Our target is an ABC transporter substrate-binding protein from Gammaproteobacteria, possibly just one domain of it.

Target sequence: SDLLLMTTLIDPRHMLVLGPNCLFQEVLDEYGIVNAWQGETNFWGSTAVSIDRLAMYKEADVICFDHGNSTDMNALMATPLWQAMPFVRAGRFHR

Starting nanobody, numbered sequentially along the chain: QVQLQESGGGLVQAGGSLKLSCTASGLISRILAMGWFRQIARKKREFVASIFLPFGGTNYLDSVKGRFIISRDDAKNTLYLQMNSLKPEDTAVYYCAALVVLIEGGTPSETDYWGQGTQVTVSS

A model of the two together, with the target as the first chain:
Amino acid sequence: SDLLLMTTLIDPRHMLVLGPNCLFQEVLDEYGIVNAWQGETNFWGSTAVSIDRLAMYKEADVICFDHGNSTDMNALMATPLWQAMPFVRAGRFHR
Amino acid sequence: QVQLQESGGGLVQAGGSLKLSCTASGLISRILAMGWFRQIARKKREFVASIFLPFGGTNYLDSVKGRFIISRDDAKNTLYLQMNSLKPEDTAVYYCAALVVLIEGGTPSETDYWGQGTQVTVSS
Repeated sequence: SDLLLMTTLIDPRHMLVLGPNCLFQEVLDEYGIVNAWQGETNFWGSTAVSIDRLAMYKEADVICFDHGNSTDMNALMATPLWQAMPFVRAGRFHR
Repeated sequence: QVQLQESGGGLVQAGGSLKLSCTASGLISRILAMGWFRQIARKKREFVASIFLPFGGTNYLDSVKGRFIISRDDAKNTLYLQMNSLKPEDTAVYYCAALVVLIEGGTPSETDYWGQGTQVTVSS
């Protein structure tokens, strides 16, 4: 898939998502990668969302960038909610 | 709860260089992005350069690409902007900014923190 959702964990139930208006989109455009987020974003081109909103991304690759929260991320990845996510079941989640 | 302290502004001749610094203190572990914005008199504040801390990716305003370099010293919690080949049109107040996201009562709260600004004046 050429679709990518870029995220970072805020807490065990919320992620920051980078949308197509984010400052990093120029890098994605250079490599021909389409940003999967279609919603509203803040001034930085991002938005905070609950984990359950990620379930709609069946065909996108999801990248999560660690930022000093590996314990929380490990705990989240062990939950039934996370393991049931379509992108996780499809092998499209990347750390 | 994040304090940003800028320094390094001043007067410089066209073609010259300045290096801006921005030291962050307070709840720094929650900073997800830092950047530099500028305000030319009577204009809206415009994006100059940023770094997204989890990814390390940088981005620049087209007119400063190749002349400005953003960098960060994680040990000092300091963001830098190396400004080279300065032009009179770069004259502005430069602001350091940081994005913090917290969860309060189960609801995400996105807060932008700003420094007080540092004047950069480029004479012809």

Every structure here is a model, and every gain, loss or tie in binding comes from computation rather than measurement.

## Design 1: R30S+N59F

We begin with R30S+N59F, which is predicted to leave binding about the same. In the nanobody's CDR1, R30 only grazes target I10, and serine finds no lasting partner. In CDR2, phenylalanine rests against target L23 just as asparagine does. The starting nanobody remains the parent sequence.

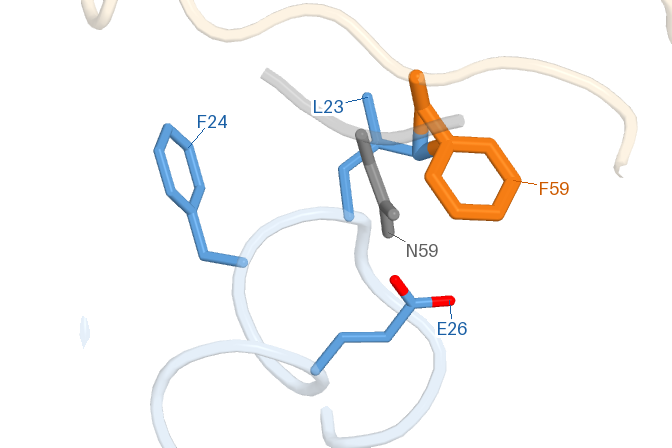
N59F near target L23, F24 and E26, with the old side chain gray, the new one orange and target residues blue. Each close-up shows one of several predicted models, with close polar atoms joined by dashes; the discussion ignores those that don't recur across predictions.

## Design 2: A33S+L99M

A33S+L99M is predicted to improve binding. Position 33 in CDR1 touches target W44 either way. In CDR3, methionine keeps leucine's contact with W44 and also reaches target L16, perhaps because it is longer and more flexible. Binder F52 picks up target T8, L23 and F65. We can't divide the credit, and both swaps enter the parent sequence.

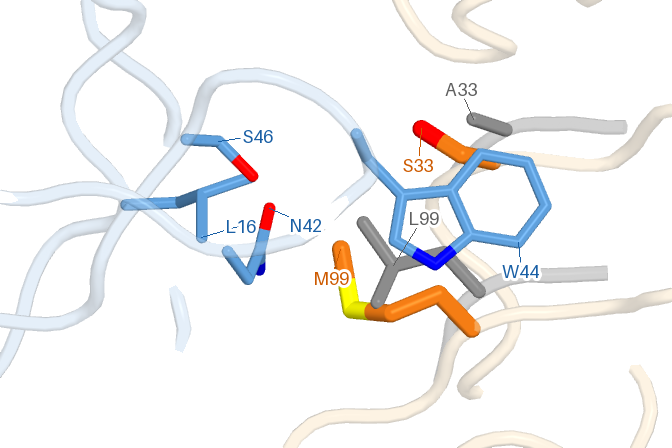
L99M and A33S with target L16, N42, W44 and S46.

## Design 3: L32F

L32F, in CDR1, is predicted to improve binding greatly. Leucine touches target L16 and H67; phenylalanine holds both and extends to T8 and I10. Nearby, binder R30 gains a hydrogen bond to the backbone of target I10. This is a lone swap, so the credit is clear, and the ring probably covers this largely nonpolar patch more fully. We keep F32.

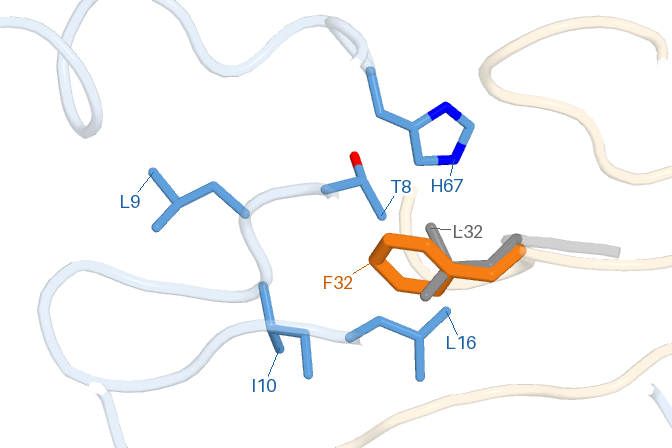
L32F among target T8, L9, I10, L16 and H67.

## Design 4: P54E

With P54E in CDR2, the prediction is impaired binding. Proline sits against target T8, F65 and H67, and glutamate loses F65. A charge is probably a poor substitute for a compact nonpolar ring here, and proline may also help shape the loop. P54 stays.

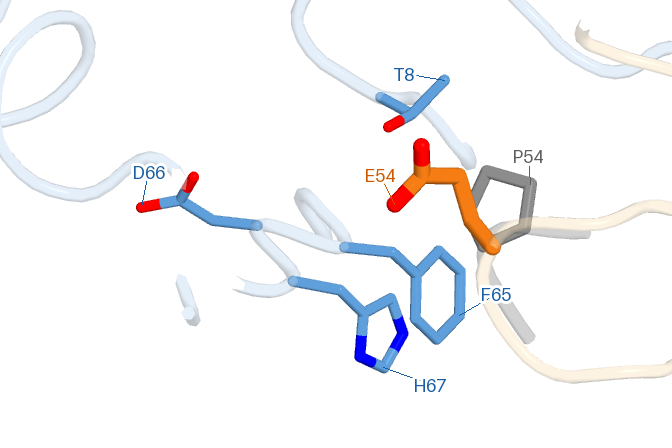
P54E beside target T8, F65, D66 and H67.

## Design 5: S33N+G57L

S33N+G57L is predicted to impair binding. Asparagine touches target W44 as serine does, while leucine in CDR2 settles against target L23 and F24, which glycine hardly reaches. But binder I31 loses its backbone hydrogen bond to target H67. Added contact in one place may cost fit in another, and neither swap is kept.

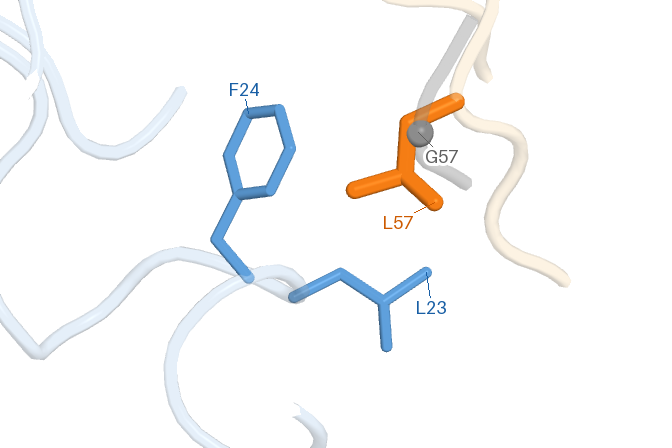
G57L next to target L23 and F24.

## Design 6: F55L

For F55L, in CDR2, predicted binding is essentially unchanged. Leucine meets the same target residues as phenylalanine, F24 and F65, so an aromatic ring seems unnecessary here. We stay with the parent sequence.

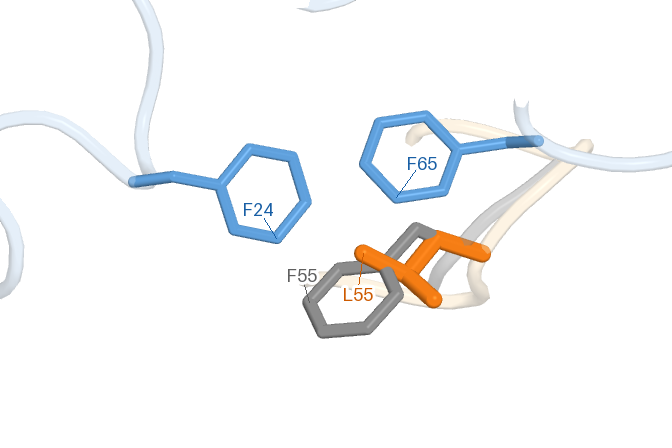
F55L with target F24 and F65.

## Design 7: S33F+S50Y

S33F+S50Y is predicted to improve binding. Both serines touch only W44 on the target. Now F33 adds target S46, and Y50, in CDR2, spreads across target L23, F43 and W44. The larger rings plausibly fill space around the tryptophan that serines leave empty. The pair is carried forward together.

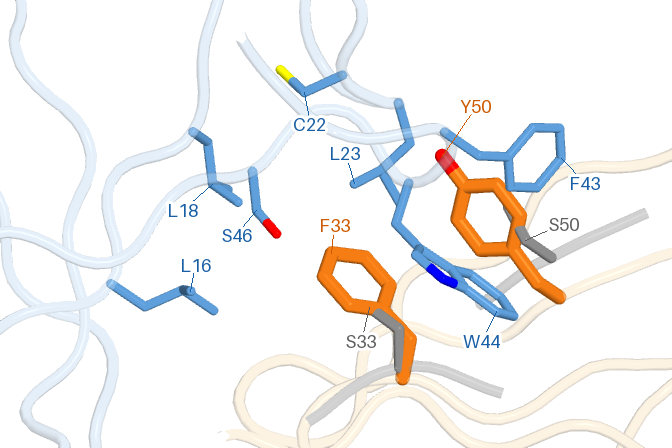
S50Y and S33F with target L16, L18, L23, F43, W44 and S46.

## Design 8: F33V+G57S

F33V+G57S is predicted to impair binding severely. Valine keeps target W44 but falls short of S46, while S57 makes closer contact with target L23. Binder Y50 loses target F43, and binder F52 loses target L23 and F24. Either swap could be unsettling this aromatic cluster, and we drop both.

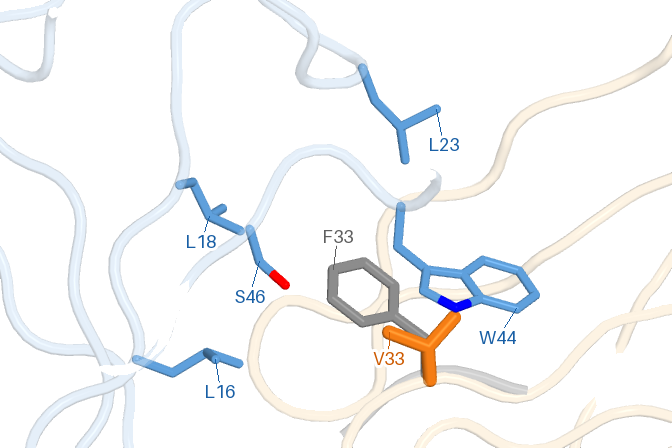
F33V with target L16, L18, L23, W44 and S46.

## Design 9: G35W

The single CDR1 swap G35W is predicted to impair binding sharply. Tryptophan does meet target W44, which glycine only skims. But framework residue F37 loses target F43 and W44, and binder Y50 loses F43 too. Glycine apparently leaves room that those target rings need, so it stays.

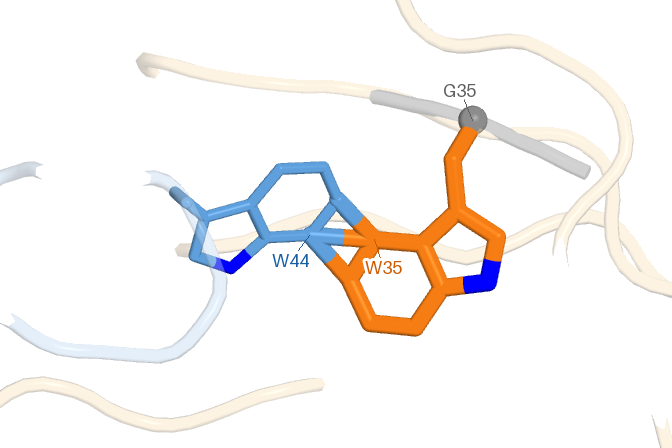
G35W beside target W44.

## Design 10: S29D+D112T

S29D+D112T makes no appreciable difference to predicted binding. Position 29 in CDR1 remains at the fringe of target H67. In CDR3, threonine lies less closely against target W44 than aspartate but preserves the hydrogen bond, suggesting that the charge is dispensable. The parent sequence stands.

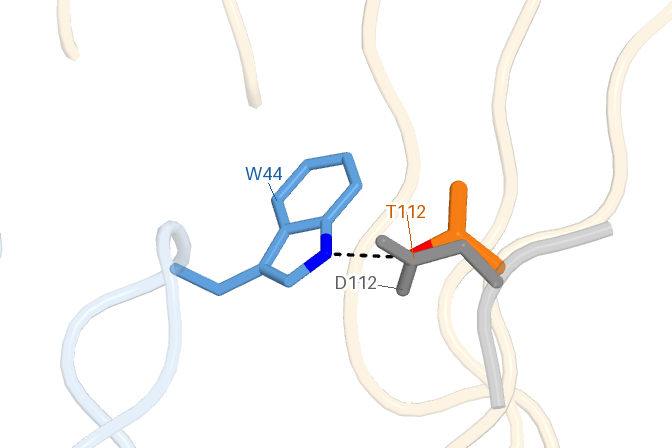
D112T next to target W44.

## Design 11: R30L+G57L

R30L+G57L is predicted to impair binding. In this parent sequence, binder R30 lies against target I10, and leucine gives that up. L57 again reaches target L23 and F24, but binder Y50 and F52 both lose L23, and Y50 also loses target F43. Leucine at 57 may crowd its neighbours, though the swaps aren't separated. Neither is retained.

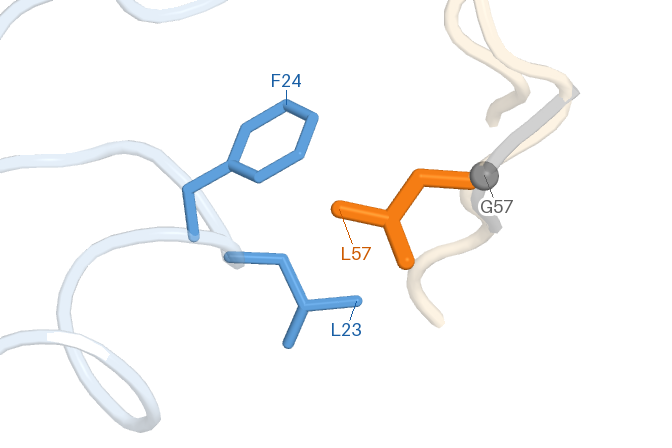
G57L with target L23 and F24.

## Design 12: F32W+V101Q

For F32W+V101Q, we see a large predicted impairment of binding. Tryptophan touches the same target residues as phenylalanine, and glutamine in CDR3 adds target L16 to valine's contact with I10. Farther off, binder E110 loses its hydrogen bond to target T47. The local contacts don't explain the drop; an oversized ring or a polar amide among nonpolar groups might. Both swaps are discarded.

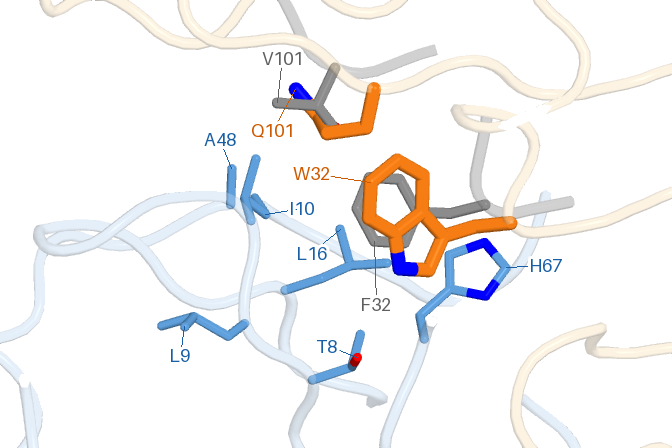
F32W and V101Q with target T8, I10, L16, A48 and H67.

## Design 13: F32I+G106S

F32I+G106S is predicted to impair binding heavily. Isoleucine retains only target L16, giving up T8, I10 and H67. In CDR3, serine loses the backbone hydrogen bond that glycine makes to target H14. Both losses could matter, and the first fits what L32F teaches about covering this patch. We keep F32 and G106.

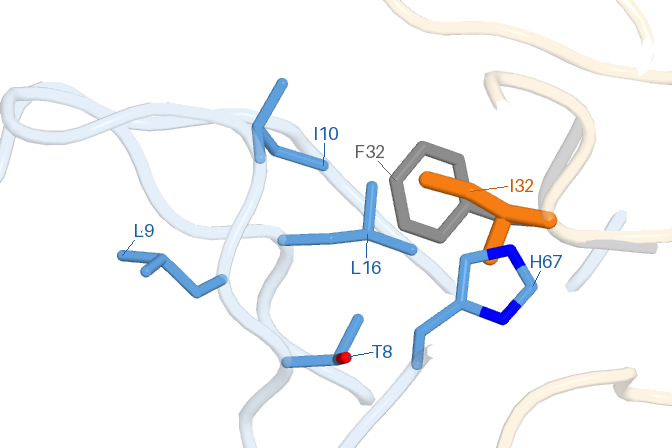
F32I among target T8, L9, I10, L16 and H67.

## Design 14: Y50Q+D112Y

With Y50Q+D112Y, binding is predicted to be greatly impaired. Glutamine holds target L23 and W44 but misses F43. Tyrosine at 112 touches W44 without the hydrogen bond that aspartate and threonine both supply. An aromatic contact and a polar one go together, so we can't blame either alone. The parent sequence is unchanged.

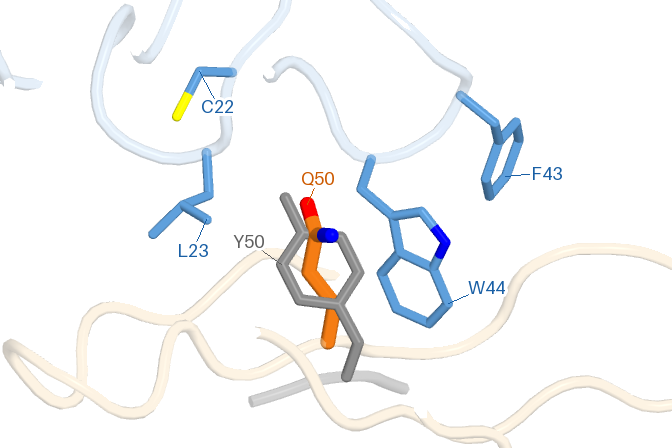
Y50Q with target C22, L23, F43 and W44.

## Design 15: F52H+G57L

F52H+G57L is also predicted to impair binding strongly. In CDR2, histidine keeps phenylalanine's contacts with target L18, F24 and F65 but loses L23, which L57 now touches along with F24. Binder P54 slips off target F65. A smaller, more polar ring probably suits this hydrophobic surface less well, although G57L may share the blame. We take neither.

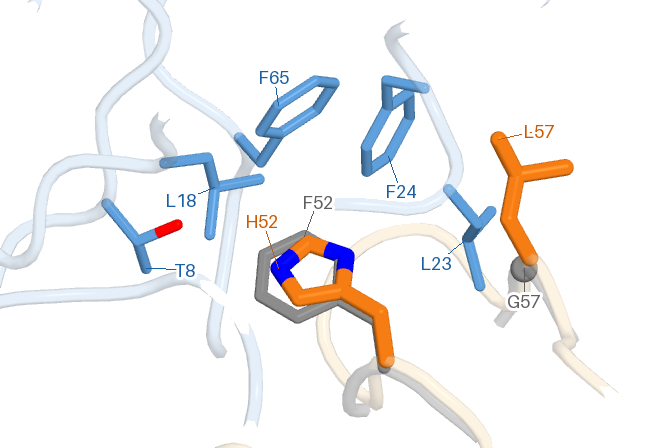
F52H and G57L with target T8, L18, L23, F24 and F65.

## Design 16: E110D

E110D, in CDR3, is predicted to preserve binding. Glutamate hydrogen-bonds to target N42, T47 and the backbone of A48, while the shorter aspartate keeps only the bond to N42. The full network therefore seems optional. With no gain, E110 stays.

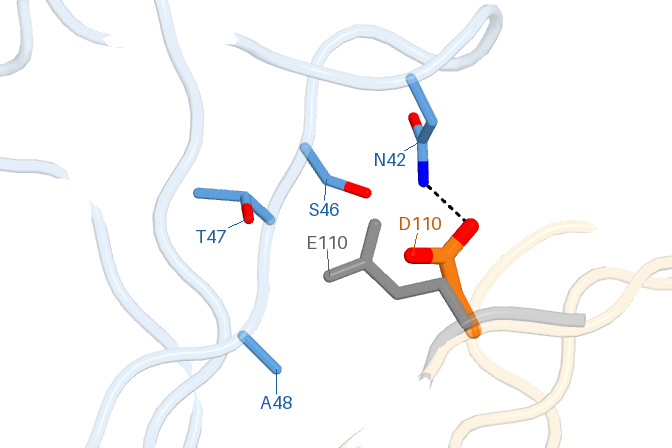
E110D near target N42, S46, T47 and A48.

## Design 17: F55S+I103T

F55S+I103T is predicted to improve binding. Serine lets go of target F24 while still touching F65. In CDR3, threonine gives up isoleucine's contact with target I10, keeps H14 and forms a hydrogen bond to D11. A hydroxyl plausibly suits this polar spot better than a hydrocarbon, but neither swap is tested alone. Both join the parent sequence.

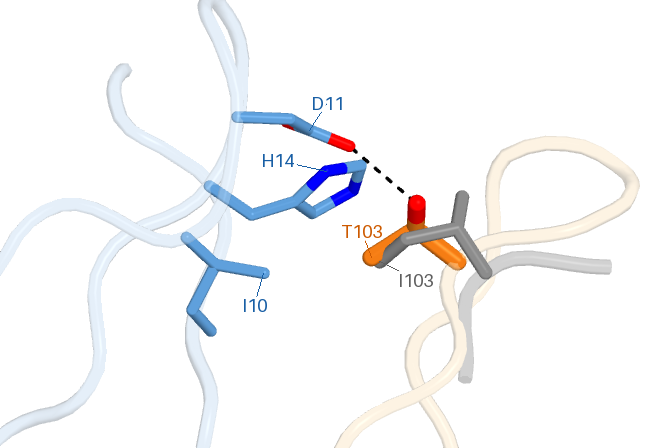
I103T with target I10, D11 and H14.

## Design 18: P54L+M99I

P54L+M99I is predicted to impair binding drastically, though the model cannot place this nanobody reliably, so we have no new contacts to read. In the parent sequence, P54 meets target T8, F65 and H67, and M99 bridges target L16 and W44. Branched replacements may fit poorly, but that is conjecture. Both are set aside.

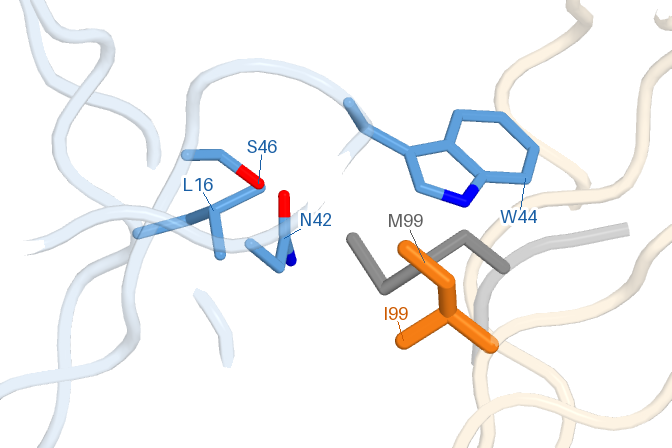
M99I with target L16, N42, W44 and S46.

## Design 19: F33T+S55P

F33T+S55P is predicted to impair binding by a wide margin. Threonine, like valine, keeps target W44 and loses S46, and binder Y50 comes away from target L23 and F43. Proline adds target L18 to serine's contact with F65, but may strain CDR2. The parallel with valine suggests that F33 supports Y50, although neither case isolates it. We keep neither swap.

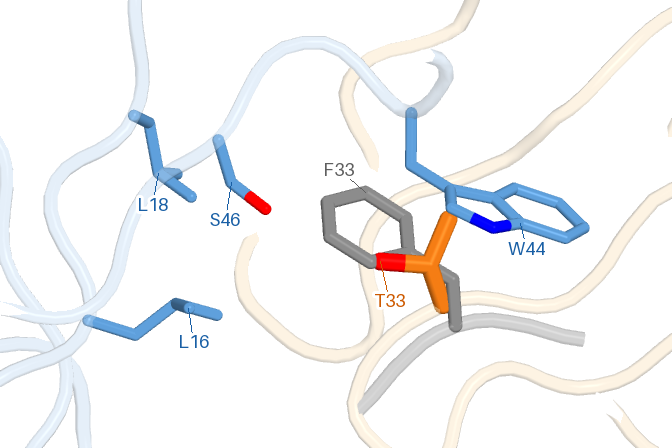
F33T with target L16, L18, W44 and S46.

So the best overall is design 17, which differs from the start by L32F+A33F+S50Y+F55S+L99M+I103T. It is predicted to bind far better than the starting nanobody, and its interface is modelled with confidence.

Final sequence: QVQLQESGGGLVQAGGSLKLSCTASGLISRIFFMGWFRQIARKKREFVAYIFLPSGGTNYLDSVKGRFIISRDDAKNTLYLQMNSLKPEDTAVYYCAAMVVLTEGGTPSETDYWGQGTQVTVSS

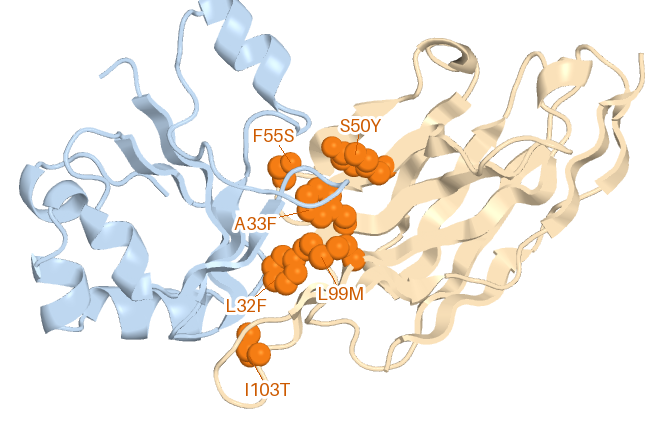
The final complex, with the target pale blue, the binder pale orange and side chains that differ from the start as orange spheres.

What, then, does this target want? The predictions favor well-fitted aromatic rings over its nonpolar surface. The clearest case is phenylalanine at binder position 32, covering target T8, I10, L16 and H67. Around target F43 and W44, they favor binder F33 and Y50 alongside framework F37, with M99 linking W44 to target L16 and G35 leaving room. Binder F52 and P54 cover the neighbouring patch around target F65.

On the polar side, the favored design has a small hydroxyl side chain at binder position 103 for target D11, introduced together with serine at 55. It also keeps G106's backbone bond to target H14 and a hydrogen-bonding residue at 112 for target W44. Binder positions 29, 59 and 110 appear tolerant of the swaps tried.

The predictions argue against bulk at binder position 35 and glutamate at 54. More tentatively, since the evidence comes from paired swaps, they disfavor shrinking the rings at 32, 33, 50 or 52, enlarging F32 to tryptophan, and replacing G57. Above all, they disfavor gaining a local contact at the expense of the aromatic cluster around it.